# Side-chain changes in a minibinder against a pyridoxamine 5'-phosphate oxidase family protein

A surface of small polar residues and mixed charges offers a binder little hydrophobic area to bury, and each polar group removed from water needs a new partner. This is the problem posed by a largely helical site on a pyridoxamine 5'-phosphate oxidase family protein from Alphaproteobacteria. All structures and outcomes described here are computed, and none is measured.

Target sequence: MNDYSLNGFLDTVWSHLSRGVADRKHPARHPTLATIGPDGPELRTLVLRGADRADATLDLHTDAASPKYAQIKADPRVALHVWVPKARLQIRMRGRAEMRQGDRDVFDRLPPEAQANYGGPAPGTPGNKPDGTQGDPARFALIRIHLAEIDALSLGDTHQRALFTATNGWGGAWIAP

Starting binder, 65 residues: GPLTDDEIFDKIDELEDMILEGDPEAVAKLAEIQADVREAEPSLDEKSLKAILEDLRAFTRRLQQ

Computed backbone of the complex, before any changes:
Amino acid sequence: MNDYSLNGFLDTVWSHLSRGVADRKHPARHPTLATIGPDGPELRTLVLRGADRADATLDLHTDAASPKYAQIKADPRVALHVWVPKARLQIRMRGRAEMRQGDRDVFDRLPPEAQANYGGPAPGTPGNKPDGTQGDPARFALIRIHLAEIDALSLGDTHQRALFTATNGWGGAWIAP
Amino acid sequence: GPLTDDEIFDKIDELEDMILEGDPEAVAKLAEIQADVREAEPSLDEKSLKAILEDLRAFTRRLQQ
């Protein structure tokens, strides 16, 4: 197995993130998002909807009525985690989430069953979601994460770990695995 | 006709397997995929093309070290 260079490692990270957006079978499609809750950290899996290397942003979608939306409004610091089993690659990311609500163009392009995910009782409400729930575009929210750092760990034949930071122009540094 | 995005992703996955195994034909496989992408480019959607080009960039860099 070949060792990464720093530039190659960062290229590899972004290629996996871009695959997650485009390829619904790729592991990076379902990152785990960490938020700061009132009782401590909270985690859940979300679908990766966008990845923009030039701006260093990742996009997720959520229901504006969900607890994670309220948590991000109270404290926008977030983390993301991806594991890519084939590459034996862990990608840990930290950043700040920006919330945007009611993007009608994005909402209208969703299939009806996906639109319905953004309606009905608020997520976490006791009881089952009623059949036939109509989507409410005002409930549709974009989470745009502005990345501050990427901590990549390769567990191949040799273990390599690098920390890439926005303040260093994403130049990166090797750190202990 | 030109390959679909799923067919190109499958070939990219095969290339990744070859690189992980140290297969000496990996460079030739990369060149084959680059030609397939050039042919398919007008028919690929924007998200797929972006992901494909980023994969090819990453693998090109790995194979040049």

The starting binder engages the target through two helices. On helix 1, F9 rests against target R19, A22 and D23, while D13 and D17 form salt bridges with target R19 and K86, respectively. On helix 3, A51, E54 and D55 cover target S15, S18 and R19, and both R57 and R61 pair with target D11.

Each variant is made from the running best, initially the starting binder, and compared with it. Residues belong to the binder unless marked as the target's.

## 1. Positions 20, 25 and 61

The combination of L20->E, E25->G and R61->E is predicted to render the binder far less potent at binding the target. R61 on helix 3 lies against target N7, G8 and D11 and forms a salt bridge with the aspartate. Glutamate puts a like charge there instead, so repulsion is a plausible cause, although the change is not isolated. Position 20 still touches target M1, and position 25 on helix 2 has no stable contact before or after.

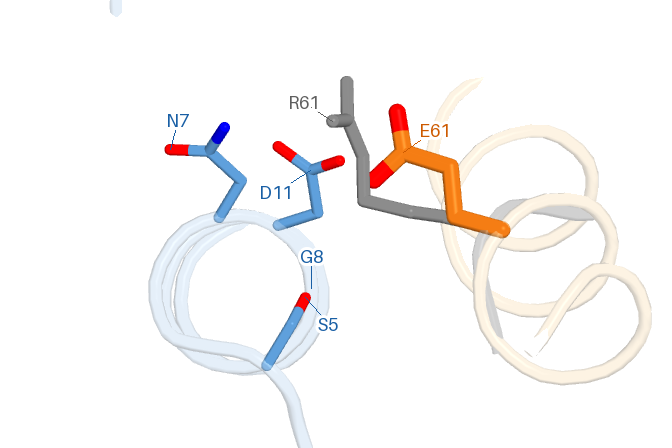
R61->E, with the old side chain in gray, the new one in orange, and target S5, N7, G8 and D11 in blue. Each close-up shows one of several predicted models, with close polar atoms joined by dashes; the description keeps to bonds found in a majority of the models.

## 2. Positions 19, 50 and 54

Carrying I19->T, K50->R and E54->D, the binder is expected to bind much worse than the running best. Beforehand, K50 hydrogen-bonds to the backbone of target A51, E54 touches target S15 and hydrogen-bonds to target S18, and I19 only grazes target N2. The variant cannot be placed reliably, so it remains an inference that the shorter aspartate falls short of target S18.

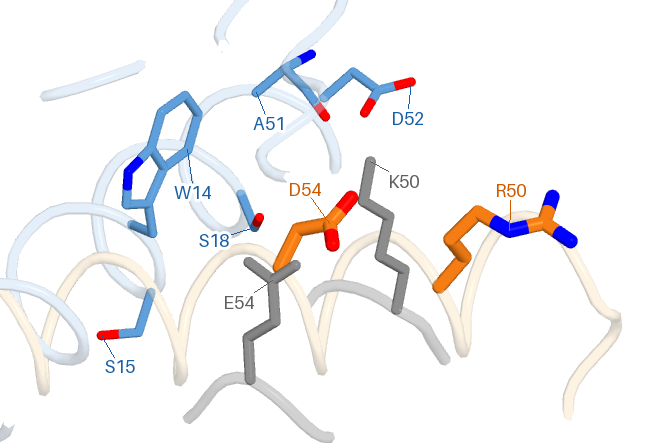
E54->D and K50->R, laid onto the earlier design's pose, with target W14, S15, S18, A51 and D52.

## 3. Positions 51 and 61

With A51->N and R61->Y in place, the binder appears to fall far below the running best in predicted binding. A51 sits against target S18 and R19, where asparagine may be too large, and tyrosine cannot reproduce the salt bridge to target D11. No dependable complex emerges to separate these possibilities.

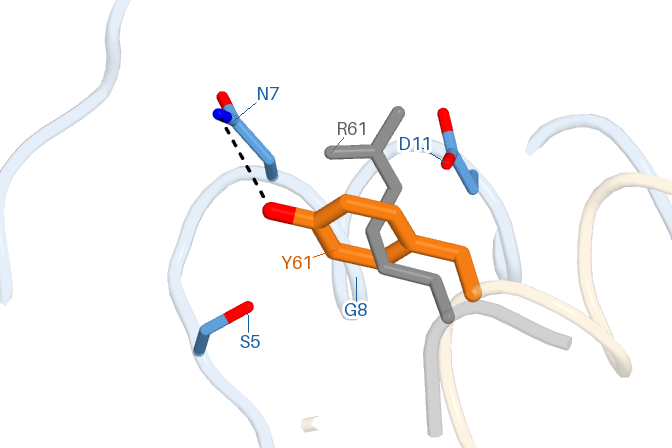
R61->Y beside target S5, N7, G8 and D11.

## 4. Positions 9, 50 and 65

The modelled interaction between the target and the F9->W, K50->E, Q65->H variant suffers severely. The binding geometry is unresolved, but tryptophan may not fit where F9 meets target R19, A22 and D23. Glutamate also cannot donate the hydrogen bond that K50 gives to the backbone of target A51, and the bonds from Q65 to target D3 and S5 may be disturbed.

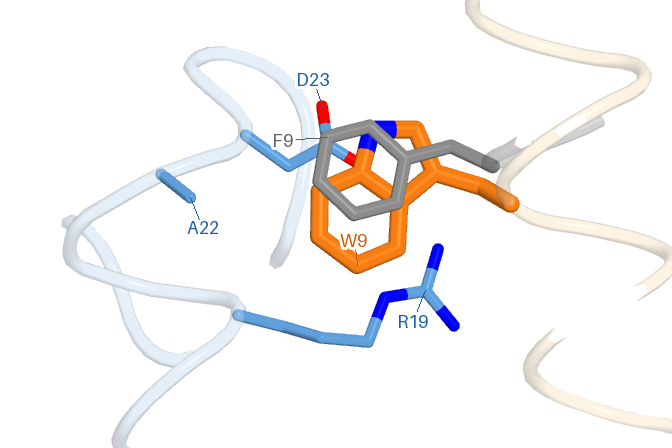
F9->W beside target R19, A22 and D23.

## 5. Positions 20 and 58

Together, L20->Q and A58->V are predicted to render the binder more potent at binding the target. On helix 1, position 20 trades contact with target M1 for a hydrogen bond to the backbone of target K86, a role suited to glutamine's neutral amide. V58 rests on target D11 as alanine does, and K47 gains a hydrogen bond to the backbone of target R49. The added bonds may explain the gain, but neither change is tested alone. Both are carried forward.

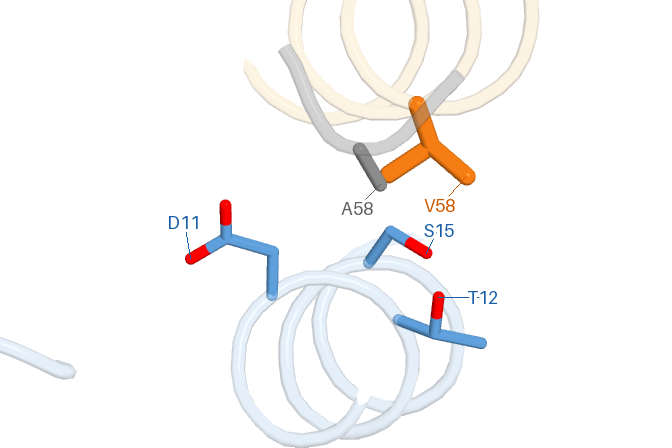
A58->V beside target D11, T12 and S15.

## 6. Positions 9, 16 and 61

Carrying F9->N, E16->W and R61->M, the binder is computed to bind far worse than the running best. The changes remove the aromatic ring against target R19, the acid beside target K86 and the cation paired with target D11. Any of these losses could matter, and no reliable structure distinguishes them.

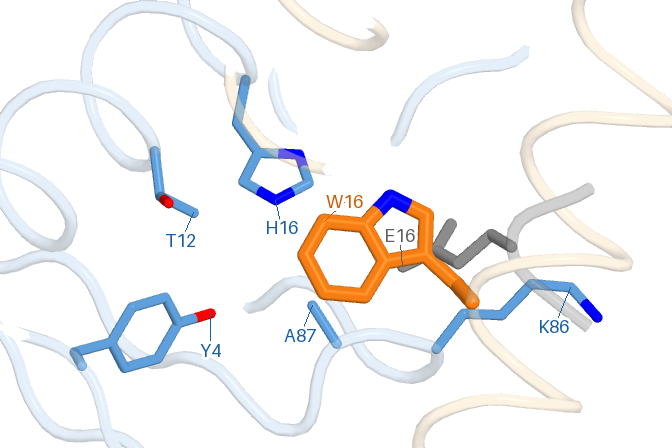
E16->W among target Y4, T12, H16, K86 and A87.

## 7. Positions 50, 51, 54 and 62

With K50->F, A51->F, E54->D and R62->I in place, the binder is predicted to underperform the running best by a wide margin. All four changes lie on helix 3, and the variant's placement is uncertain. Phenylalanine cannot supply lysine's hydrogen bond at position 50 and probably crowds target S18 at position 51, while aspartate shortens the reach toward that serine. R62 only brushes target M1 and N2 in the running best.

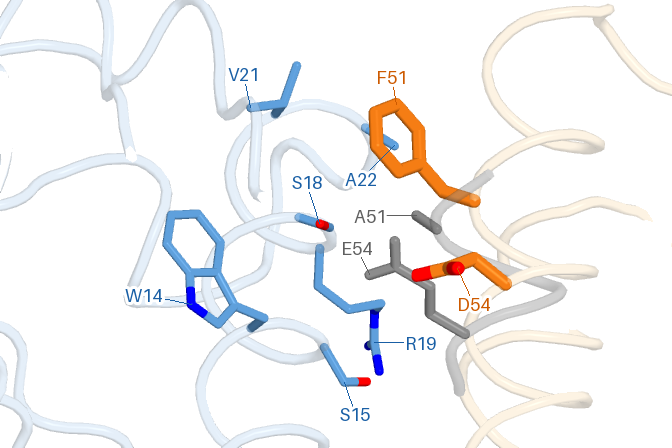
A51->F and E54->D with target W14, S15, S18, R19, V21 and A22.

## 8. Positions 9 and 16

The computed interaction between the target and the F9->K, E16->W variant suffers greatly. Lysine replaces a flat ring with a flexible cation next to target R19, and tryptophan puts bulk where E16 meets target K86. Repulsion and crowding are both plausible, but the model finds no convincing arrangement in which to examine them.

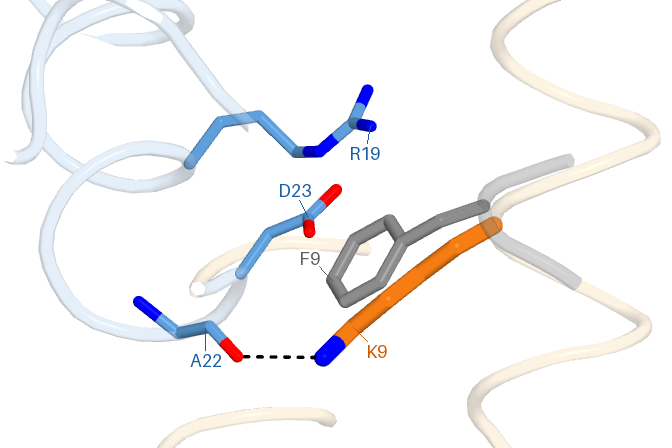
F9->K beside target R19, A22 and D23.

## 9. Positions 9 and 54

Pairing F9->L with E54->V is expected to render the binder much less potent at binding the target. Leucine stays hydrophobic but lacks the broad face that F9 presents to target R19, and the valine side chain cannot hydrogen-bond to target S18. With no trustworthy complex, either loss could be responsible.

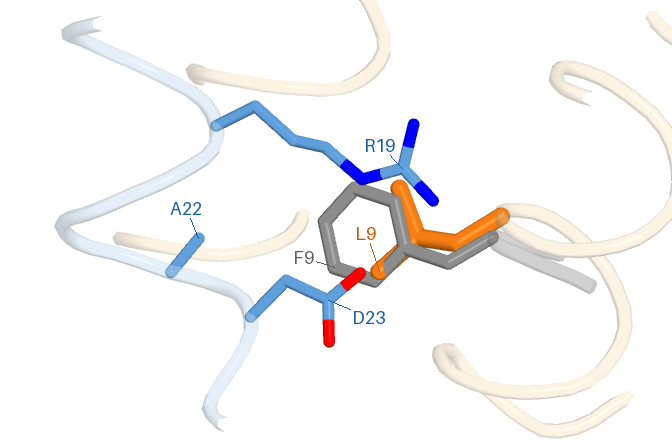
F9->L beside target R19, A22 and D23.

## 10. Positions 13, 58 and 61

Carrying D13->E, V58->A and R61->H, the binder is predicted to bind far worse than the running best. E13 forms salt bridges with target R19 and K86 but lacks the backbone hydrogen bond that D13 makes to the latter. A58 still touches target D11, whereas H61 rests on target G8 without bonding to the aspartate. E16 also leaves target K86, and K47 loses its bond to target R49. These losses may outweigh the new contacts, which include a hydrogen bond from D55 to target S15.

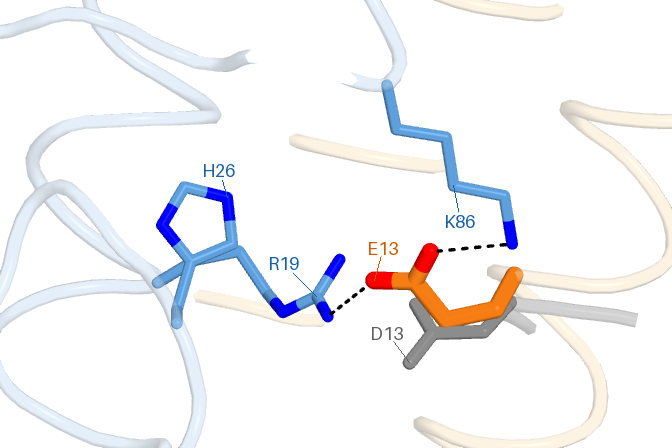
D13->E with target R19, H26 and K86.

## 11. Positions 9, 16, 17 and 65

With F9->L, E16->R, D17->N and Q65->P in place, the binder appears to trail the running best heavily in modelled affinity. E16 touches target K86 and D17 pairs with it, so the changes make the lysine's acidic surroundings net positive. The ring at position 9 is also lost, as is the glutamine touching target M1. Repulsion may contribute, although the binding mode is undetermined.

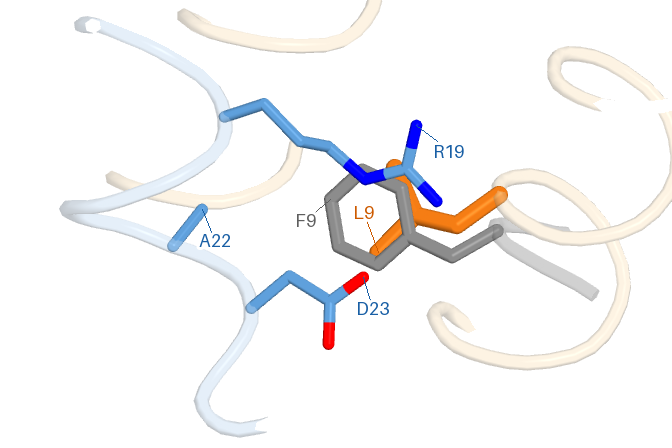
F9->L near target R19, A22 and D23.

## 12. Positions 9, 16 and 61

The predicted interaction between the target and the F9->L, E16->L, R61->M variant suffers badly. Aliphatic side chains replace the ring on target R19 and the charged partners of target K86 and D11, and no credible complex results. Hydrophobicity alone seems a poor substitute on this charged surface.

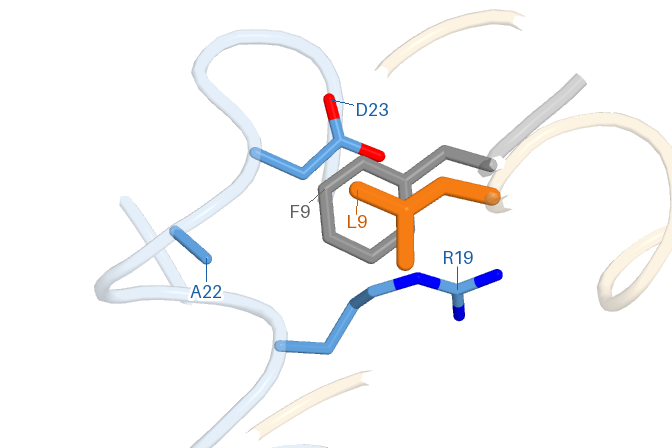
F9->L with target R19, A22 and D23.

## 13. Positions 5, 50 and 61

Combining D5->W, K50->R and R61->Y is computed to render the binder far less potent at binding the target. W5 gains a contact with target D23, but neither R50 nor Y61 engages the target consistently. Helix 3 loses the K50 bond to target A51, the R61 salt bridge to target D11 and the K47 bond to target R49, which probably costs more than tryptophan adds.

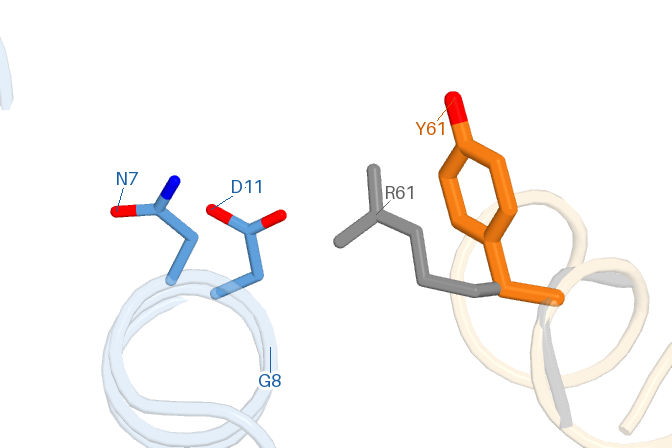
R61->Y beside target N7, G8 and D11.

## 14. Positions 17, 27 and 55

Carrying D17->E, V27->P and D55->S, the binder is expected to bind better than the running best. Position 17 gives up its salt bridge to target K86, and position 55 gives up its own to target R19, with serine only skimming the surface. P27 on helix 2 makes no lasting contact. D13 now pairs with target K86, and E16 shifts onto target A87. The contacts do not readily explain the gain, but they suggest that some salt bridges are dispensable. All three changes are carried forward.

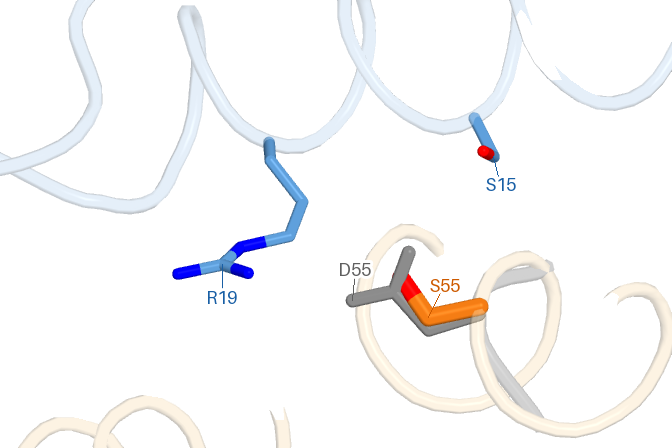
D55->S beside target S15 and R19.

## 15. Positions 6 and 62

With D6->P and R62->K in place, the binder appears to roughly match the running best in predicted affinity. Proline removes both a salt bridge to target R24 and a like-charge approach to target D23, effects that may cancel. K62 keeps the contact with target Y4 and adds a hydrogen bond, while E16 leaves target A87. Neither change is retained.

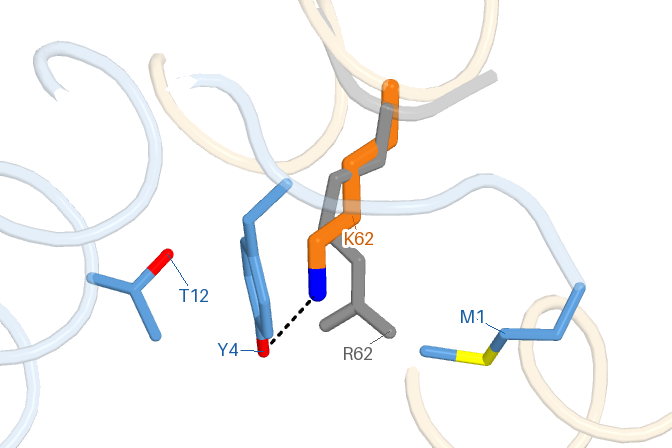
R62->K with target M1, Y4 and T12.

## 16. Positions 5, 31, 58 and 61

The modelled interaction between the target and the D5->E, A31->R, V58->A, R61->H variant benefits. H61 replaces the salt bridge to target D11 with a hydrogen bond, A58 keeps valine's contacts with target D11 and T12, and positions 5 and 31 have no persistent partner. I19 settles against target N2 and R62 bonds to target Y4, although contacts with target A22, R24 and K86 are lost at F9, D6 and Q20, respectively.

Variant 10 shares V58->A and R61->H, but its histidine does not bond to target D11. The contrast could reflect D13->E in that variant or the other sequence differences. All four changes are kept.

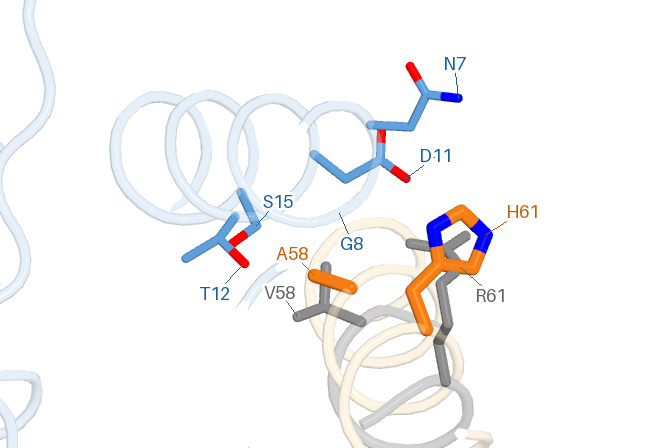
V58->A and R61->H with target N7, G8, D11, T12 and S15.

## The final design and the target's preferences

Variant 16 is the best overall and is predicted to bind far better than the starting binder. It carries D5->E, D17->E, L20->Q, V27->P, A31->R, D55->S and R61->H, with position 58 returned to alanine.

Final sequence: GPLTEDEIFDKIDELEEMIQEGDPEAPAKLREIQADVREAEPSLDEKSLKAILESLRAFTHRLQQ

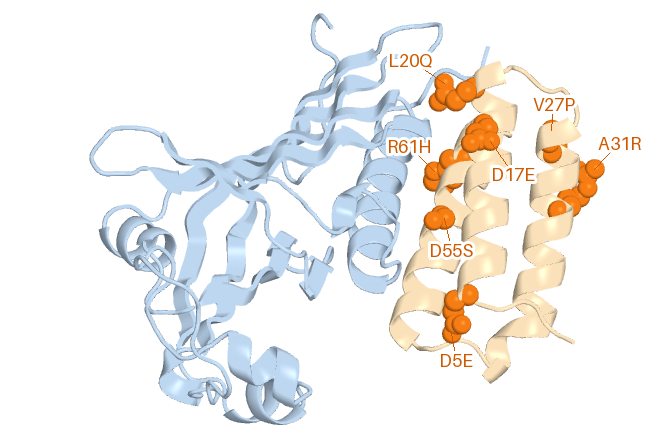
The final complex, with the target in pale blue, the binder in pale orange and side chains that differ from the start as orange spheres.

Because every variant combines changes, preferences at single positions are inferred. On helix 1, the predictions favor phenylalanine at position 9 against target R19 and D23, aspartate at 13 between target R19 and K86, and glutamate at 16 beside target A87. Glutamine suits position 20, where it finally bonds to the backbone of target A87 and rests on target R88.

On helix 3, they favor lysine at 50 for the backbone of target A51, a small residue at 51, glutamate at 54 to reach target S18, and alanine or valine at 58. Target D11 is served by R57, which is never varied, and by a hydrogen-bond donor at 61, either arginine or a suitably placed histidine. The salt bridges from positions 17 and 55 appear expendable.

The predictions argue against replacing F9 or E16, enlarging A51, shortening E54, exchanging K50 even for arginine, or facing target D11 with a residue at 61 that repels it or fails to bond with it.